The starting design is a 126-residue nanobody (VHH) that sits against a mostly helical patch of ORF060, a protein from Bacilli.

Target sequence: MDTNKLKSKLVYNKIDPSTLLDSLKEKGINISKSSYYKRMRGEVEFSLSEIRSIADILELTPEEIMDIFFN

Starting design: QVQLVESGGGLVQAGDSLRLSCAASGRTFSLAATGWFRQALGKEREFVAVIKGIKGRIYYTDSVKGRFTISRDNAKNTVYLQMNSLKPEDTAVYYCARMLFTSRENVGLPEDYDYWGQGTQVTVSS

Predicted structure:
Amino acid sequence: MDTNKLKSKLVYNKIDPSTLLDSLKEKGINISKSSYYKRMRGEVEFSLSEIRSIADILELTPEEIMDIFFN
Amino acid sequence: QVQLVESGGGLVQAGDSLRLSCAASGRTFSLAATGWFRQALGKEREFVAVIKGIKGRIYYTDSVKGRFTISRDNAKNTVYLQMNSLKPEDTAVYYCARMLFTSRENVGLPEDYDYWGQGTQVTVSS
Repeated sequence: MDTNKLKSKLVYNKIDPSTLLDSLKEKGINISKSSYYKRMRGEVEFSLSEIRSIADILELTPEEIMDIFFN
Repeated sequence: QVQLVESGGGLVQAGDSLRLSCAASGRTFSLAATGWFRQALGKEREFVAVIKGIKGRIYYTDSVKGRFTISRDNAKNTVYLQMNSLKPEDTAVYYCARMLFTSRENVGLPEDYDYWGQGTQVTVSS
């Protein structure tokens, strides 16, 4: 996973961590703030359901999904 | 829970304008799709307009194109429907609706919307 590309997408769209986690929670995905930062540091992987939901929130193309999460 | 509160409905004459408002709660407002459906007496609920996702893409049903304009104010968590050149056929209860998963191709399916307002009546007399 390219965490720098993911962070760049979030910053560009002005989505702070609390807003992202709230949106994920609405989609049935509960991640604590600490677990989120472990993922952003690369210590834990995002699950496929988490990736799908993040891609929906950021309106990522299939190419961007591959570049960020599956490179 | 997300709350959606419509306002701006009323009784007007054909050719008049109305502006509907839909106030939403929560910080995820701009990440979802927010739009309008309407239901005339004895008819099924039909799609009117939506503004969706962080890119703010806009869709209208054909019968309102050129007459209705949807817009979004993220600072106020509010979606507006400006309805110009109203016709008696526009008479309906107008519902604000929110769709959490914005990658869906068909934006006009009511079953894909997760939250609904109570509705506001719009009546257009001839």

Every structure and outcome here comes from computation, and no affinity has been measured. Residues are numbered straight along each chain, without an antibody numbering scheme.

All three CDR loops reach the target. In CDR1, Arg27 lies along the target's Ser18 and Thr19 and forms a salt bridge with Asp22. Thr28 nestles against Asp22, Ser23 and Glu26, hydrogen-bonding to the last, while Leu31 meets the hydrophobic Ile15 and Ile57. In CDR2, Ile54 touches the target's Asn13, Leu58 and Glu59, and Lys55 leans on Glu59. CDR3 residues Leu100 through Ser103 run past the target's Glu26, Lys27 and Asp56, making several hydrogen bonds through the backbone.

Each round alters the best design so far, which I'll call the working design. All substitutions are in the binder.

## Round 1: L100W

After L100W, the binder is predicted to hold the target far more loosely than the working design does. Leu100 in CDR3 rests against the target's Glu26 and makes a backbone hydrogen bond to Lys27. With tryptophan there, no reliable pose emerges. The indole ring may simply be too large for a spot where the loop comes so close to the target.

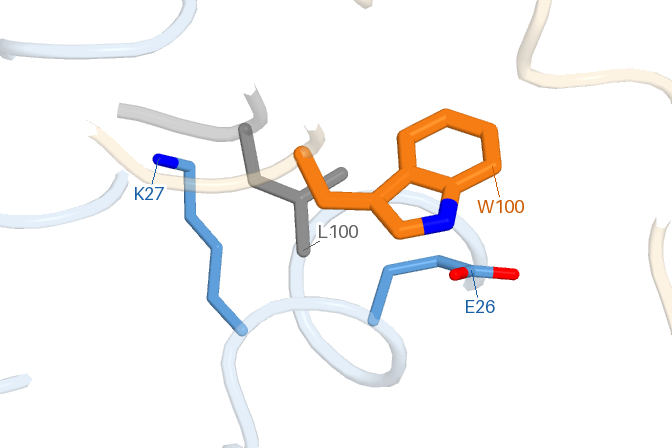
L100W beside the target's Glu26 and Lys27, with the old side chain in gray, the new one in orange and target residues in blue. Each close-up shows one of several predicted models, with close polar atoms joined by dashes; a bond that most other predictions lack is treated as absent in the text.

## Round 2: K55L and T102G

K55L plus T102G comes out weaker than the working design in the prediction. Lys55 had touched the target's Glu59 and Thr102 had made a backbone hydrogen bond to Asp56, but the variant's placement is uncertain. Leucine removes a positive charge near an acid, and glycine may loosen CDR3. Either or both could be responsible.

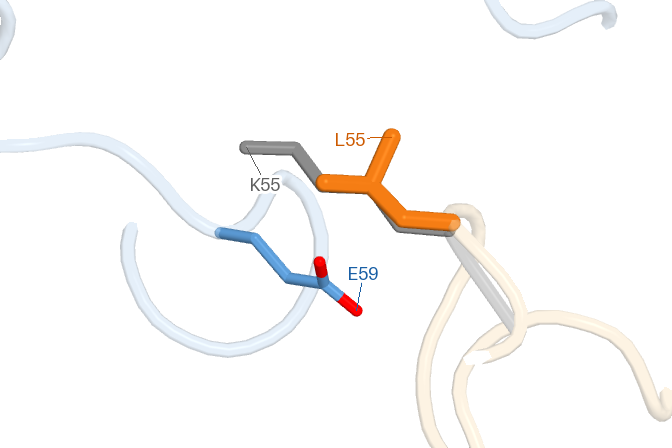
K55L near the target's Glu59, with the variant laid onto the earlier design's pose.

## Round 3: K55R

With K55R on its own, predicted binding holds. Arginine keeps lysine's contact with the target's Glu59 and adds a salt bridge to it. An exposed ion pair competes with water, which may be why it earns nothing here. Lys55 stays.

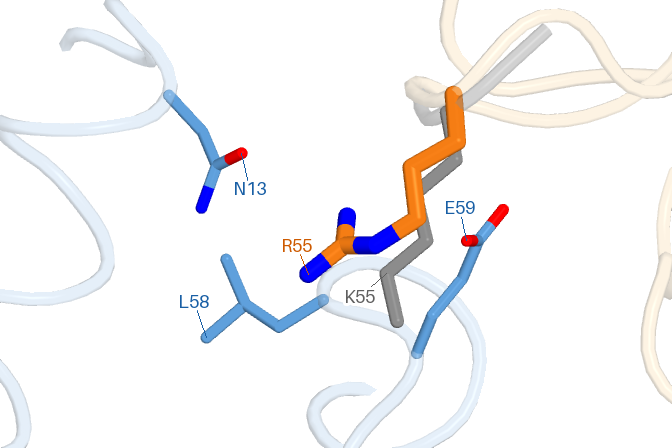
K55R with the target's Asn13, Leu58 and Glu59.

## Round 4: R57H

For the R57H variant, the computed affinity stays about level. The binder's Arg57, in CDR2, only grazes the target's Glu59, and histidine does the same. This position appears too peripheral for its charge to matter much, and the working design is unchanged.

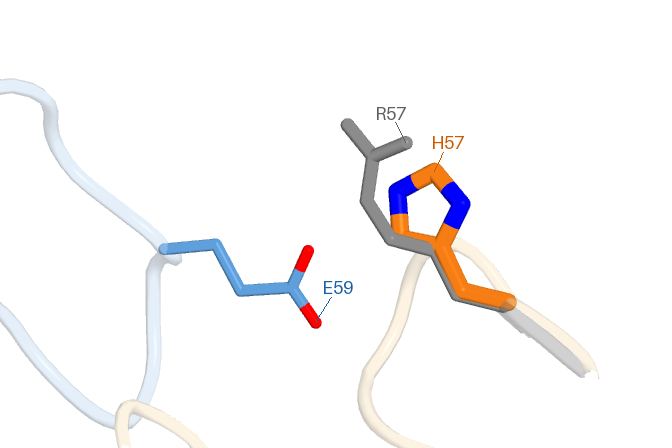
R57H near the target's Glu59.

## Round 5: T28R

Compared with the working design, the binder carrying T28R shows a loss of predicted affinity. Thr28 fits against the target's Asp22, Ser23 and Glu26 and hydrogen-bonds to Glu26, whereas the arginine variant has no dependable pose. A positive charge looks attractive between two acids, but a long side chain probably cannot reproduce threonine's close fit against the helix.

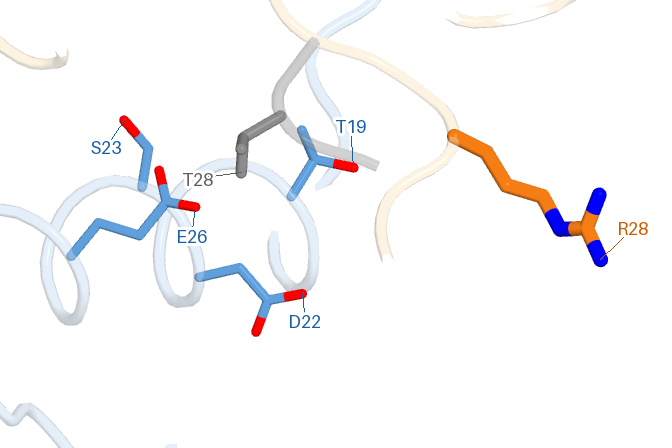
T28R by the target's Thr19, Asp22, Ser23 and Glu26, with the variant laid onto the earlier design's pose.

## Round 6: T28Y and F101Y

With T28Y and F101Y, the modelled complex seems more loosely bound. The pose is too uncertain to say what becomes of Thr28's contacts, or of Phe101's against the target's Lys27 and Asp56. Crowding at position 28 would agree with round 5, but the added hydroxyl at 101 could also contribute.

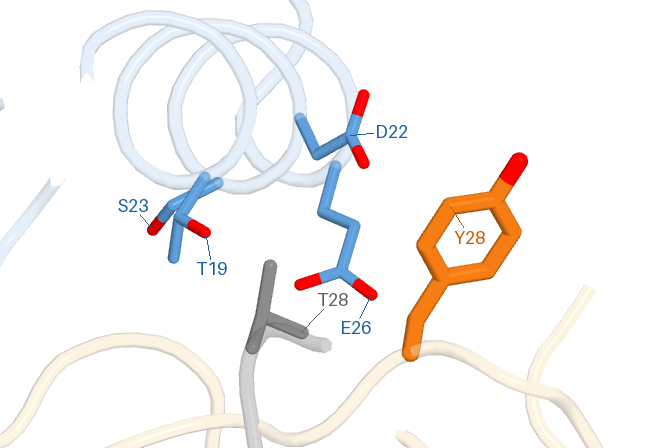
T28Y by the target's Thr19, Asp22, Ser23 and Glu26, with the variant laid onto the earlier design's pose.

## Round 7: T102I

After T102I, the binder is expected to grip the target far more tightly than the working design does. Isoleucine preserves the backbone hydrogen bond to the target's Asp56 and now also presses against Glu59, while the binder's Ile54 gives up its own side-chain contact there.

Like threonine, isoleucine branches at the beta carbon, so it plausibly keeps the loop's shape while offering more nonpolar surface to the carbon stem of the glutamate. T102I joins the working design.

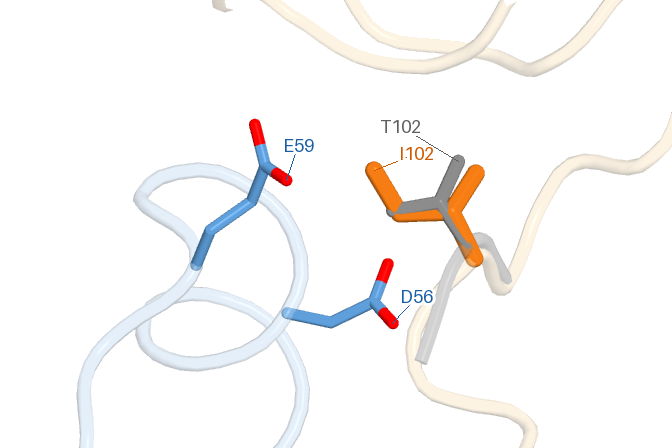
T102I with the target's Asp56 and Glu59.

## Round 8: S103G

S103G and the working design are roughly equivalent in predicted binding. Ser103 hydrogen-bonds to the target's Asp56 through both backbone and side chain, and glycine keeps only the backbone link. The hydroxyl therefore seems dispensable, though with nothing gained, serine stays.

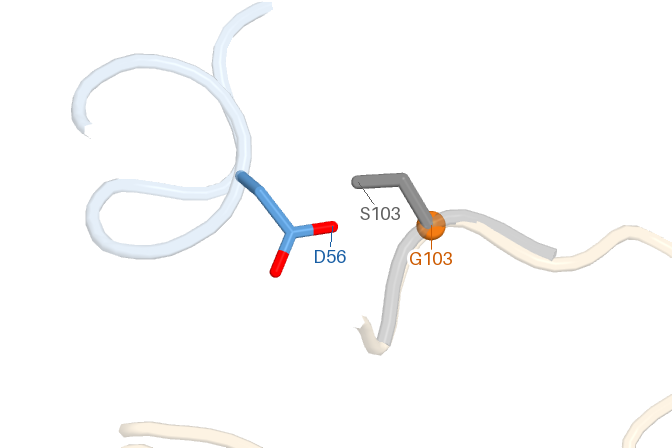
S103G beside the target's Asp56.

## Round 9: S30R

When S30R goes in, predicted binding improves. Ser30 in CDR1 has no lasting contact with the target, but arginine reaches the backbone of its Asn13 and Lys14. The guanidinium group is well suited to donating hydrogen bonds to exposed carbonyls, a likely source of the gain. The binder's Lys55 also picks up a backbone hydrogen bond to Glu59. S30R is carried forward.

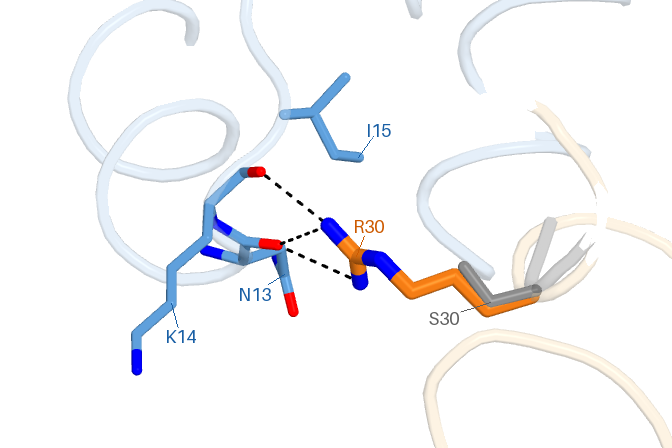
S30R with the target's Asn13, Lys14 and Ile15.

## Round 10: S103G

For S103G, now in the design containing Arg30, the modelled affinity holds steady. Again the side-chain hydrogen bond to the target's Asp56 disappears and the backbone one survives. The repeat supports the idea that the main chain does the useful work here. Ser103 remains.

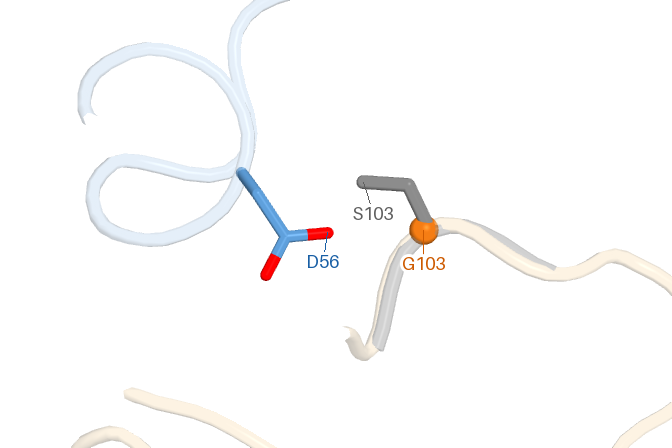
S103G and the target's Asp56.

## Round 11: L100G

Relative to the working design, the binder carrying L100G shows a large drop in computed affinity. The backbone hydrogen bond to the target's Lys27 persists, but nothing is left to rest against Glu26, and glycine may also make the loop floppier. Together with round 1, this suggests that position 100 needs a side chain of moderate size.

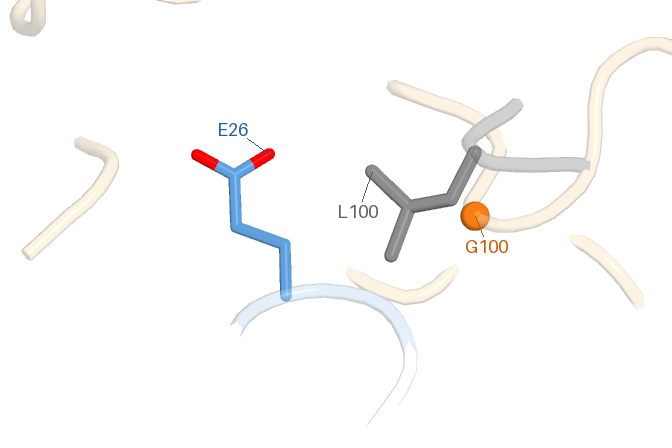
L100G next to the target's Glu26.

## Round 12: T28R

With T28R in the current working design, the predicted complex seems far more loosely bound. Once more, Thr28's fit against the target's Asp22, Ser23 and Glu26 gives way to an unresolved pose. The gains at positions 30 and 102 apparently cannot make up for it.

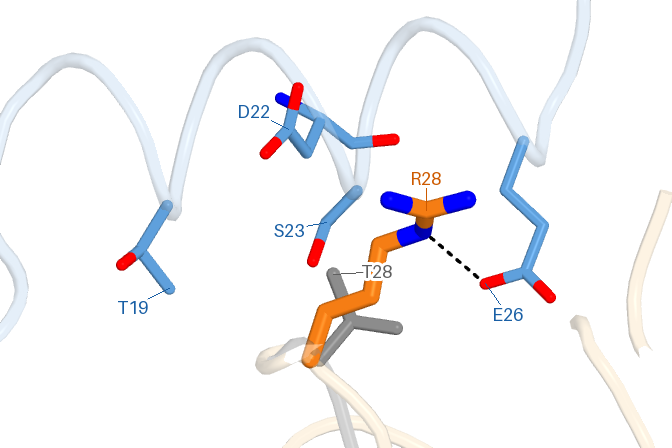
T28R with the target's Thr19, Asp22, Ser23 and Glu26.

## Round 13: I54Q

After I54Q, the binder is predicted to hold on more loosely than the working design does. Glutamine, like isoleucine, touches the target's Asn13 and makes a backbone hydrogen bond to Glu59, so the contacts don't explain the loss. One possibility is that a polar amide is less at home near the target's Ile15, Ile57 and Leu58.

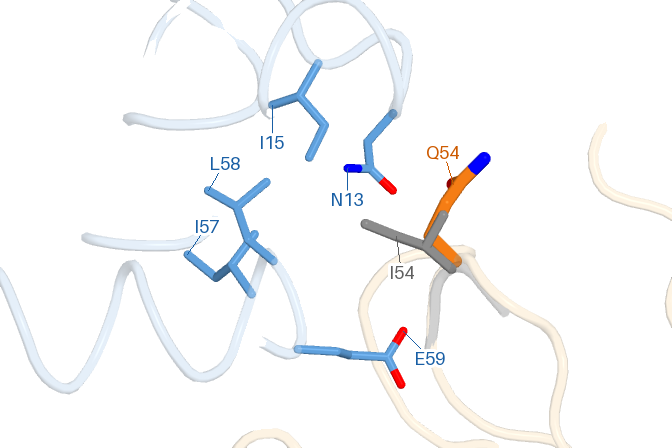
I54Q among the target's Asn13, Ile15, Ile57, Leu58 and Glu59.

## Round 14: K55Y and L100T

K55Y with L100T is stronger than the working design, as computed. Tyr55 lies against the target's Glu59, though without the backbone hydrogen bond Lys55 had. Thr100 keeps leucine's contact with Glu26 and its backbone hydrogen bond to Lys27. The binder's Ile54 also regains contact with the target's Leu58.

The ring may give Glu59 a broader surface to rest on, and compact, polar threonine may suit the charged surroundings of position 100. Neither substitution is tested alone, so the credit belongs to the pair, and both are kept.

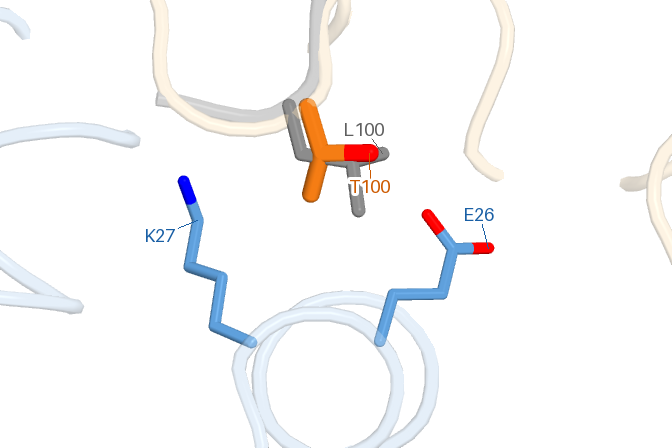
L100T with the target's Glu26 and Lys27.

## Round 15: R27N and T28K

When R27N and T28K are made together, predicted binding worsens sharply. Asn27 only brushes the target's Thr19 and Asp22, losing arginine's salt bridge to Asp22 and its contact with Ser18. Lys28 still lies against Asp22, Ser23 and Glu26, and trades threonine's hydrogen bond for a salt bridge to Glu26. The binder's Thr100 also comes to touch the target's Lys27.

The new contacts evidently fall short. Losing Arg27's reach and lengthening residue 28 are both plausible causes, and this round cannot separate them.

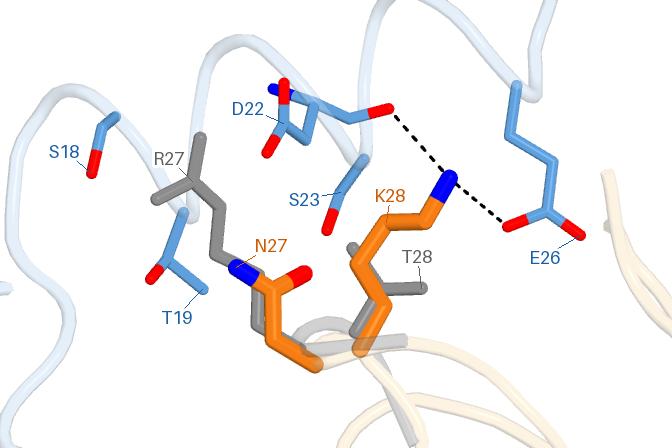
R27N and T28K along the target's Ser18, Thr19, Asp22, Ser23 and Glu26.

## Round 16: R30T and R98Q

For the R30T and R98Q variant, the expected affinity declines steeply. Thr30 no longer reaches the backbone of the target's Asn13 and Lys14. Arg98 in CDR3 forms a salt bridge with Glu26 in the working design, while Gln98 makes no stable contact. Thr28 loses its hold on Glu26 as well, hinting that Arg98 helps position that glutamate. How the cost divides between the substitutions is unknown.

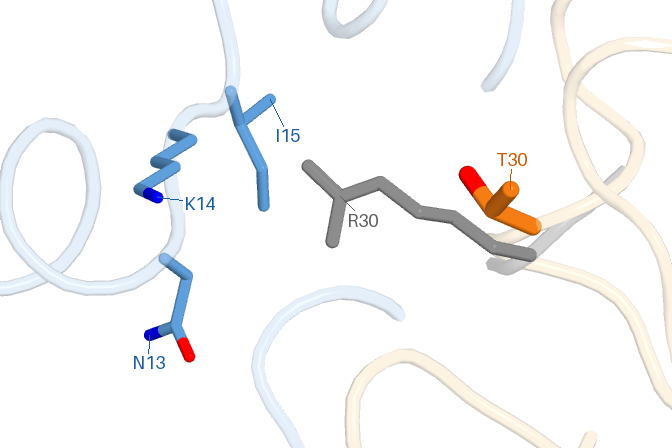
R30T near the target's Asn13, Lys14 and Ile15.

## Round 17: S103N

Next to the working design, the binder carrying S103N shows essentially no change in predicted affinity. Asparagine retains the backbone hydrogen bond to the target's Asp56 but does not replace serine's side-chain bond. As with glycine, that seems to matter little, and serine stays.

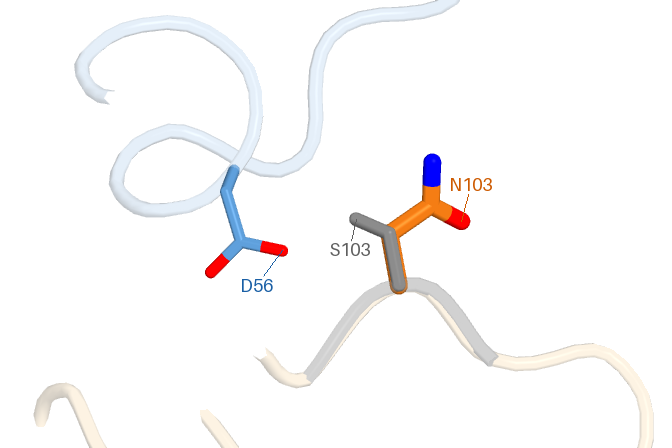
S103N beside the target's Asp56.

## Round 18: R98Y

With R98Y, the modelled complex seems much more loosely bound. Tyrosine cannot form Arg98's salt bridge to the target's Glu26, and the variant settles into no trustworthy pose. This time position 98 changes alone, which points to the arginine itself being important, probably for its charge and reach.

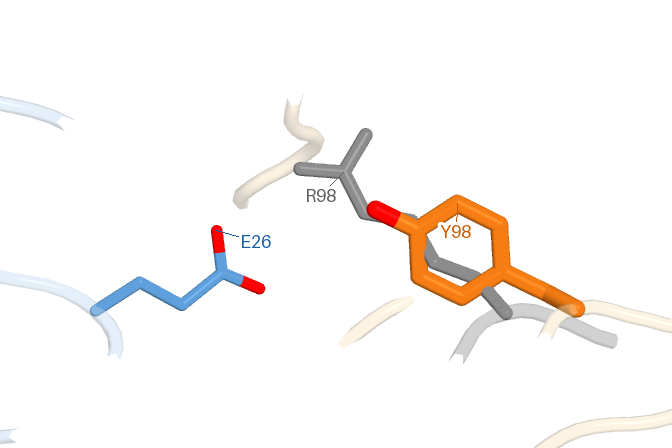
R98Y near the target's Glu26.

## What the target wants

The best design overall is the one from round 14, carrying S30R, K55Y, L100T and T102I. It is predicted to bind far better than the start, and its interface is modelled with confidence.

Final design: QVQLVESGGGLVQAGDSLRLSCAASGRTFRLAATGWFRQALGKEREFVAVIKGIYGRIYYTDSVKGRFTISRDNAKNTVYLQMNSLKPEDTAVYYCARMTFISRENVGLPEDYDYWGQGTQVTVSS

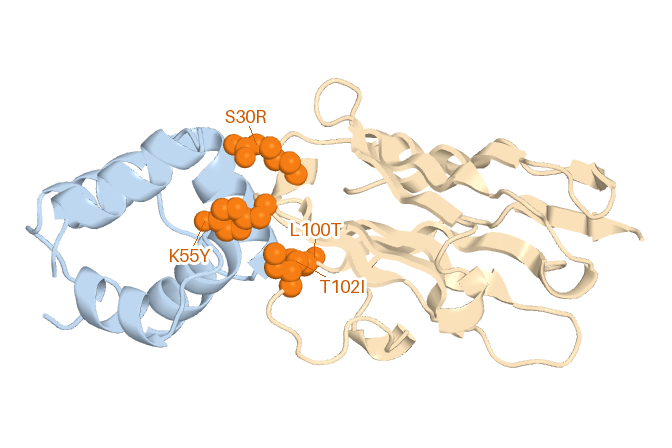
The whole final complex, with the target in pale blue, the binder in pale orange and the side chains that differ from the start as orange spheres.

Around the target's Asp22 and Glu26, the predictions favor arginines at binder positions 27 and 98, with a small hydrogen-bonding threonine at 28. The evidence is firmer for Arg98, since Arg27 is only changed alongside its neighbor. Position 100 suits a modest side chain, such as threonine or leucine, resting on Glu26.

Toward the target's Asn13 and Lys14, they favor a long hydrogen-bond donor, Arg30. Near Leu58 and Glu59, they favor nonpolar surface: isoleucine at binder positions 54 and 102, with Tyr55 supported only in combination with Thr100. Leu31 and Phe101 also line the interface, but neither is tested alone. The backbone at 102 and 103 holds the target's Asp56, while the side chains at binder positions 103 and 57 tolerate the changes tried.

The predictions argue against long or bulky residues at 28, tryptophan or glycine at 100, glutamine at 54, and removing Arg98. They also caution against adding positive charge just because an acid is nearby, since on this target it seems to help only where the side chain also fits.